# A minibinder against a Helicobacter hotdog-fold protein

The target was a HotDog ACOT-type domain-containing protein from Helicobacter, possibly a single domain of it. Its binding site spanned exposed strands, a helix and neighboring loops.

Target sequence: MPHIQASQLNNFDCTLDTADPTKLMMSYLVVPTMANFSNVMHGGELLNLLDKVAYVCSARYCGKGTVTLSVDGVTFKYPIPVGNLVTFLASINYVGNTSCEVGIKVLSEDFKTHVVTHTNSCYFTMVAVENGKPTPMPKYEPKTDIEIRRYEGALKRKEMRMHGYLKSGKAKL

Starting binder, 70 residues: MSDEEIFRKSAKENISYLRKNIDSSDKIKYDTSKEKLIENEYLYILKVIITDSKGKSRTKYFIRYFREPN

Modelled complex:
Amino acid sequence: MPHIQASQLNNFDCTLDTADPTKLMMSYLVVPTMANFSNVMHGGELLNLLDKVAYVCSARYCGKGTVTLSVDGVTFKYPIPVGNLVTFLASINYVGNTSCEVGIKVLSEDFKTHVVTHTNSCYFTMVAVENGKPTPMPKYEPKTDIEIRRYEGALKRKEMRMHGYLKSGKAKL
Amino acid sequence: MSDEEIFRKSAKENISYLRKNIDSSDKIKYDTSKEKLIENEYLYILKVIITDSKGKSRTKYFIRYFREPN
Repeated sequence: MPHIQASQLNNFDCTLDTADPTKLMMSYLVVPTMANFSNVMHGGELLNLLDKVAYVCSARYCGKGTVTLSVDGVTFKYPIPVGNLVTFLASINYVGNTSCEVGIKVLSEDFKTHVVTHTNSCYFTMVAVENGKPTPMPKYEPKTDIEIRRYEGALKRKEMRMHGYLKSGKAKL
Repeated sequence: MSDEEIFRKSAKENISYLRKNIDSSDKIKYDTSKEKLIENEYLYILKVIITDSKGKSRTKYFIRYFREPN
């Protein structure tokens, strides 16, 4: 079970900072209307929140609306109980011409025990759109060691998607 | 009910939940704000700072976005 102490998470650099347009923290209190019959967050609700976080992160970065092209890495391995605080730590990992990757780390925290569980990490490819057409995004240059690792990981994921797509011999979407 | 009114109600509920469920010696400070995301789209932000009895603080952002993308 991937238990992480809250003190170890205080150094995570994904906070809301109006001076840094590449990072975003969004939190939700898990309420019963978000839950299935087992009193844990429904997978469909989690996906809906993830899509919103990816949209907000990418739109805030580029100043324009974005659309989701693809999603990698979503799993429902660890339950998120009602009463916990779910936190989405999002970052711009990589920017191409009209698209970017938003990485999202999902944390579930019990406020009384301070136990934090890393439940999932996933990666959204978002396309900036203007007047119904893809439009260029601002250039992104990673600066810190963490940003460089995220950038390199995103590049590998992008290359794997393109490599697999080309091997299939199918028409592009 | 306006997005701002919905947010204010949600913010009060979040703060009430925190006060009932965290350690009674922990202190809560909070503030609300509204931030433009893009033209005609806004984020409503509840910033919460929780300080334990040892003086160590942690910050949470409860951010609401009320429009559907596209």

All the structures and outcomes here were computed, and none was measured. The binder met the target with a helix and three strands, and each mutant was built from the running best and compared with it.

## The binder's helix and strands

We began with Tyr17 to Asn and Arg58 to Lys. Tyr17, in the binder's helix, lay against target Leu29, Gly83 and Phe111 and hydrogen-bonded to the Gly83 backbone. Arg58, on strand 3, formed a salt bridge with target Glu109. The mutant ranked far lower, with no reliable binding pose. Lysine preserved the charge, so the missing aromatic ring was a plausible cause, though arginine's reach may also have mattered.

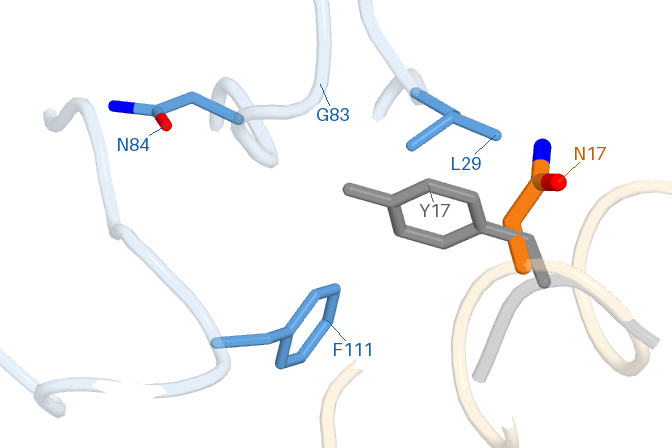
Tyr17 to Asn, overlaid on the earlier pose near target Leu29, Gly83 and Phe111, with the old side chain gray, the new one orange and target residues blue. Only one of the repeated predictions is pictured each time, with dashes for its possible hydrogen bonds; the text goes by what most predictions agree on, which may be fewer bonds.

Next came Asp26 to Ser, Glu35 to Pro, Ile38 to Phe and Lys56 to Pro. On strand 1, Ile38 rested on target Gly63 and Lys64, and Glu35 grazed target Leu16; the others had no lasting contact. The modelled interface deteriorated sharply, and no clear pose emerged. Proline lacks the backbone NH used in sheet pairing, so placing two in strands may have disturbed the fold.

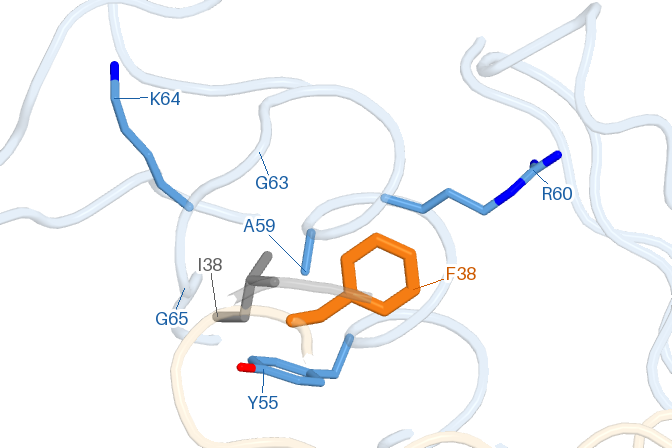
Ile38 to Phe, overlaid on the earlier pose near target Gly63 and Lys64.

Another mutant combined Leu37 to Tyr, Ile38 to Arg, Arg58 to Leu and Tyr61 to Leu. Binder Leu37 sat on target Val56, Ala59 and Arg60, beside Ile38's loop contact. Arg58 held target Glu109, while Tyr61 touched target Met25 and paired backbones with Ser27. This ranked far lower too, without a dependable pose. Crowding on strand 1 or the missing salt bridge could have explained it.

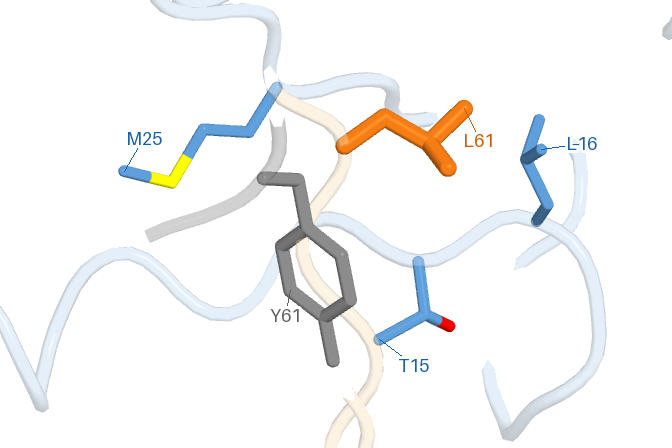
Tyr61 to Leu, near target Thr15, Leu16 and Met25.

## The loop and the face around target Phe111

Asp26 to Phe changed a binder loop residue with no persistent target contact. The modelled interface improved, and this became the running best. The new ring settled against target His114, although binder Leu37 lost touch with target Val56. An aromatic side chain probably offered packing surface that the short carboxylate could not.

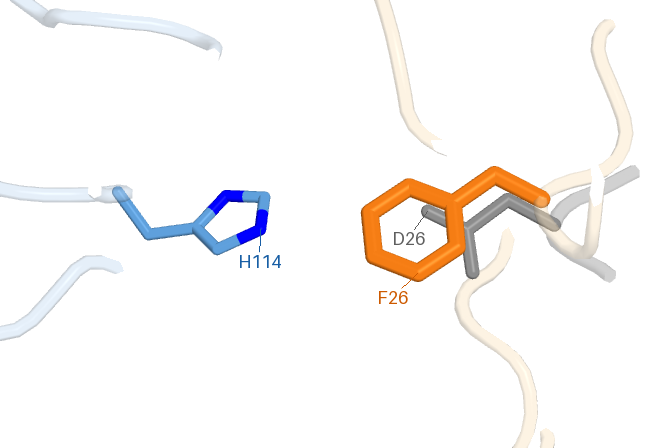
Asp26 to Phe, beside target His114.

Then came Asn21 to Arg and Lys60 to Ile. Binder Asn21 only brushed target Phe111, while Lys60, on strand 3, touched target Leu85 and formed a salt bridge with Glu109. The mutant ranked higher, and both substitutions were kept. Arg21 now lay against target Phe111, and Ile60 retained Leu85 without the bridge. Binder Leu37 regained target Val56, and Glu41 settled onto target Tyr55. Arginine suits aromatic faces and isoleucine suits strands, so either might have helped.

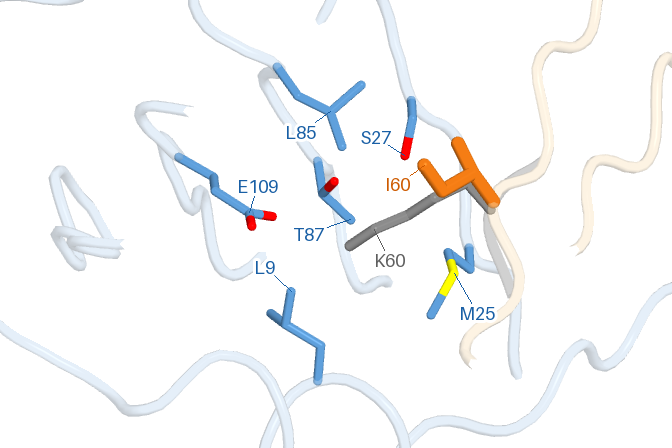
Lys60 to Ile, near target Leu85 and Glu109.

In the binder's helix, Leu18 to Trp and Arg21 to Lys altered neighbors of target Phe111; Leu18 also touched target Leu29. The pair was expected to hurt considerably. Trp18 kept those partners, but Lys21 left Phe111 and merely grazed target Lys112. Despite gains elsewhere, binder Asn14 lost target Leu29 and Tyr17 lost Gly83. The bulky indole may have shifted the helix, or lysine may have stacked less well.

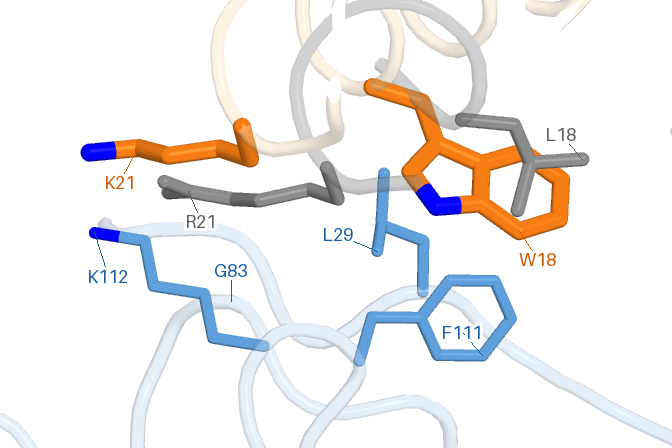
Leu18 to Trp and Arg21 to Lys, near target Leu29, Phe111 and Lys112.

## Polar contacts at target Tyr55 and Glu109

Glu41 to Ala was paired with Arg58 to Glu. Glu41, on strand 2, leaned on and hydrogen-bonded to target Tyr55, and Arg58 bridged to target Glu109. The ranking fell steeply, and the binder could not be placed with confidence. Alanine could not make that hydrogen bond, and Glu58 would probably have repelled the target's glutamate.

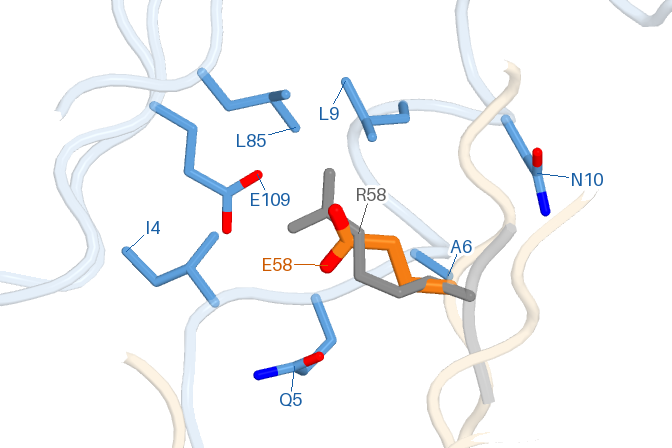
Arg58 to Glu, near target Leu85 and Glu109.

The following mutant carried Arg21 to Tyr, Glu41 to Gln, Arg58 to Ile and Tyr61 to Phe. The old residues engaged target Phe111, Tyr55, Glu109 and Ser27, respectively, and Tyr61 also hydrogen-bonded to target Asp17. It ranked much lower. Gln41 preserved its hydrogen bond, but Tyr21 moved to target Gly83, Ile58 found no stable partner, and Phe61 only skimmed Ser27. Losing both the salt bridge and the backbone pairing probably loosened strand 3.

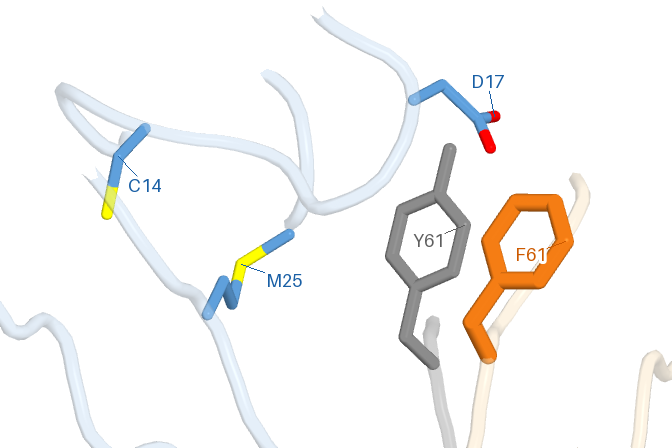
Tyr61 to Phe, near target Asp17 and Met25.

We then saw Asn14 to Met, Glu41 to Phe, Lys56 to Asn and Thr59 to Phe. Binder Asn14 touched target Leu29 and Glu41 bonded to target Tyr55, while Lys56 and Thr59 made only glancing contacts. The modelled interface deteriorated greatly. Met14 and Phe41 kept their neighbors, but the hydrogen bond vanished, and binder Tyr17 and Leu18 slipped from target Gly83 and Leu29, respectively. Added hydrophobic bulk apparently did not compensate.

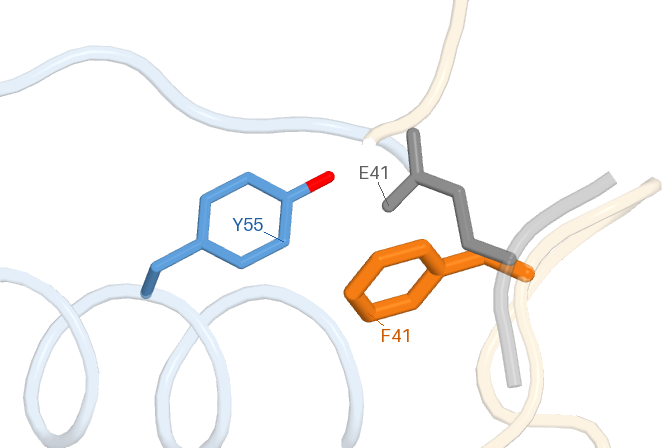
Glu41 to Phe, beside target Tyr55.

## Along the target's helix

Ser24 to Lys and Asp31 to Ser, at binder positions without regular contacts, arrived with Ile38 to Val and Tyr65 to Leu. Ile38 lay on target Gly63 and Lys64, and Tyr65, on strand 3, on target Tyr55. This mutant ranked higher, and all four substitutions were carried forward. Val38 and Leu65 kept those contacts, while Lys24 and Ser31 remained unengaged. Binder Glu35 gained a salt bridge with target Arg60, and Tyr61 regained target Met25. Smaller side chains may have let the sheet seat better, though none was tested alone.

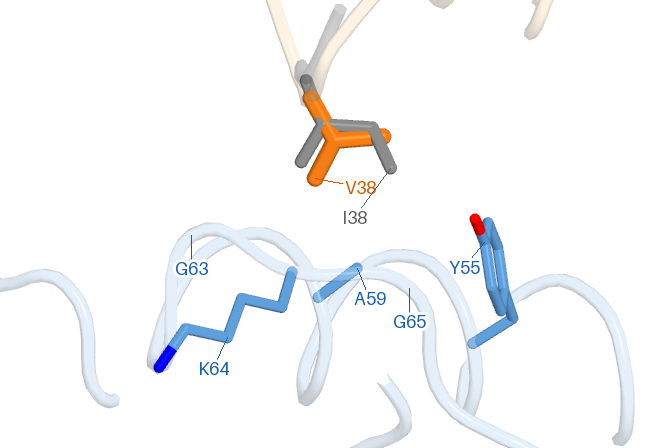
Ile38 to Val, near target Gly63 and Lys64.

Leu37 to Trp and Val38 to Phe enlarged adjacent strand 1 residues. Leu37 now contacted target Tyr55, Ala59 and Arg60, and Val38 the loop at target Gly63 and Lys64. The predicted result was a large step down. Trp37 added target Val56, and Phe38 added Ala59 and Gly65, but binder Glu35 lost its bridge to target Arg60. The rings perhaps propped the strand out of position despite touching more of the target.

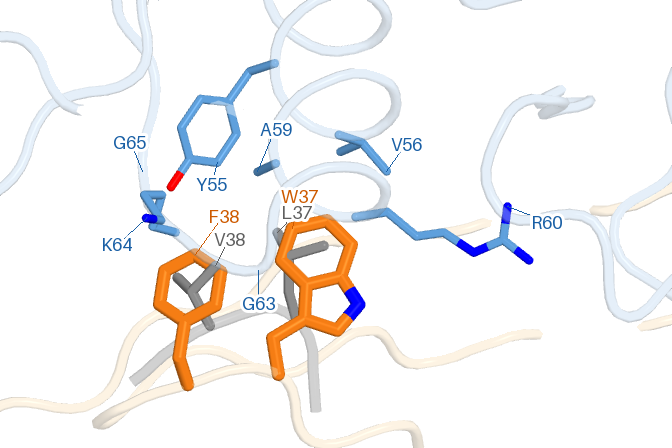
Leu37 to Trp and Val38 to Phe, near target Val56, Ala59, Arg60 and Gly63.

## Across the binder's sheet

Tyr42 to Phe removed a hydroxyl from a strand 2 residue with no consistent target contact. The ranking stayed about the same, and Tyr42 was retained. Phe42 was equally unengaged, which suggested that the hydroxyl mattered little to the interface.

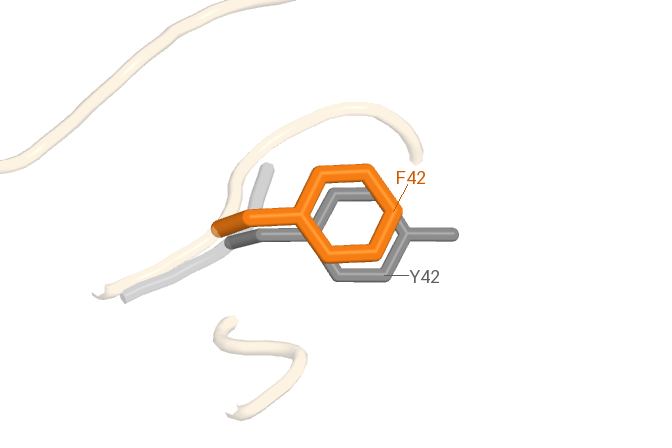
Tyr42 to Phe, with no target residue close enough to show.

Thr59 to Asp put a charge on strand 3, where threonine had lightly touched target Met25. The modelled interface was essentially unchanged in quality, and the running best stood. Asp59 was just as peripheral, and a new hydrogen bond from binder Tyr61 to target Thr18 brought no evident benefit.

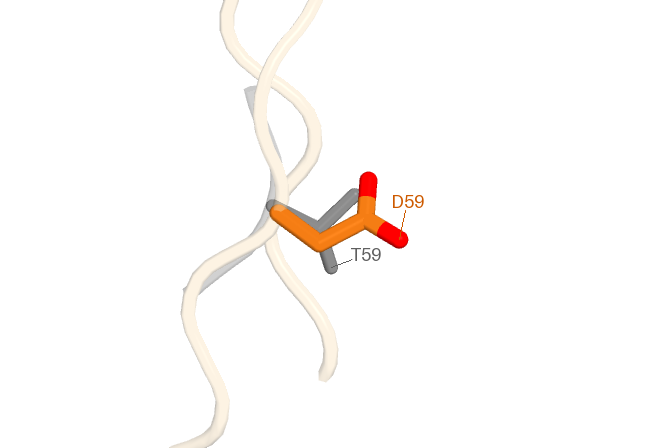
Thr59 to Asp, with no target residue near enough to be drawn.

Leu37 to Met came with Glu41 to Phe. Both old residues touched target Tyr55, with Glu41 hydrogen-bonding to it and Leu37 also covering target Ala59 and Arg60. The mutant ranked lower. Met37 exchanged Ala59 for Val56, Phe41 packed without a hydrogen bond, and binder Glu35 lost its bridge to target Arg60. Those polar losses may have outweighed the new packing.

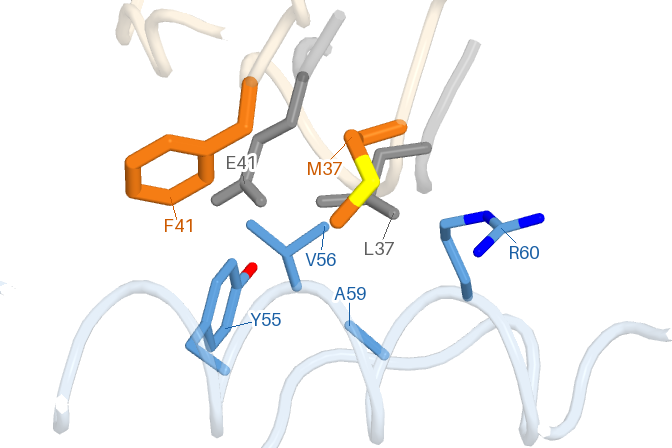
Leu37 to Met and Glu41 to Phe, near target Tyr55, Val56, Ala59 and Arg60.

Glu41 to Ile and Phe62 to Asn replaced the binder's hydrogen-bond partner for target Tyr55 and a strand 3 ring spread over target Ser27, Tyr28, Leu29 and Leu85. The modelled interface deteriorated badly. Ile41 merely packed on Tyr55, and the binder's Glu35 bridge disappeared again. Asn62 bonded to the Ser27 backbone and still touched Tyr28 but abandoned both leucines, probably a poor trade on so hydrophobic a patch.

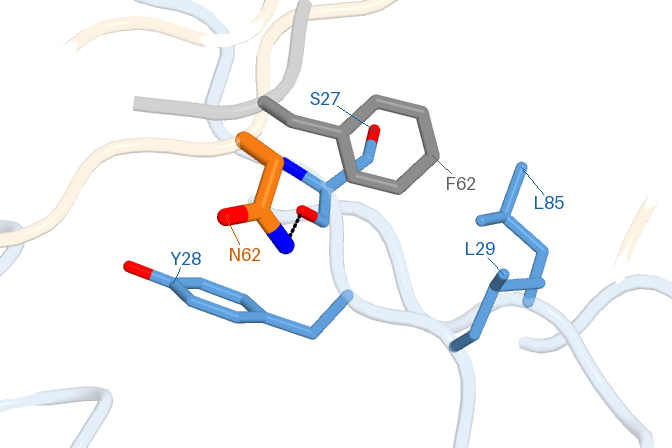
Phe62 to Asn, near target Ser27, Tyr28, Leu29 and Leu85.

## What the target wanted

The overall best design carried Asn21 to Arg, Ser24 to Lys, Asp26 to Phe, Asp31 to Ser, Ile38 to Val, Lys60 to Ile and Tyr65 to Leu. It ranked far above the start, with a confidently predicted interface.

Final sequence: MSDEEIFRKSAKENISYLRKRIDKSFKIKYSTSKEKLVENEYLYILKVIITDSKGKSRTIYFIRLFREPN

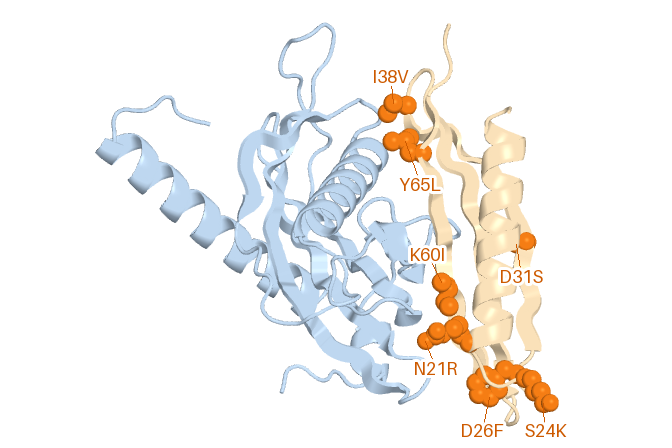
The final complex, with the target pale blue, the binder pale orange and side chains differing from the start as orange spheres.

The predictions favored covering target Leu29 and Phe111 with the binder's aromatic Tyr17, aliphatic Leu18 and Ile22, and long Arg21. On strand 3, they favored hydrophobic Ile60 and Phe62 over target Leu85, with Tyr61 pairing backbones with target Ser27. Along the target's helix and adjoining loop, moderate aliphatic side chains fared best: Leu37, Val38, Leu43 and Leu65. Phe26 was the only substitution predicted to help on its own, although its contact with target His114 was not evident in the final model.

The favored polar pairs were binder Arg58 with target Glu109, binder Glu41 with target Tyr55, and binder Glu35 with target Arg60. Every mutant that replaced one of these binder residues ranked lower, though always with other substitutions present. With the same caveat, the predictions argued against strand prolines, large side chains at binder positions 18, 37 and 38, and small polar replacements for the rings at 17 and 62.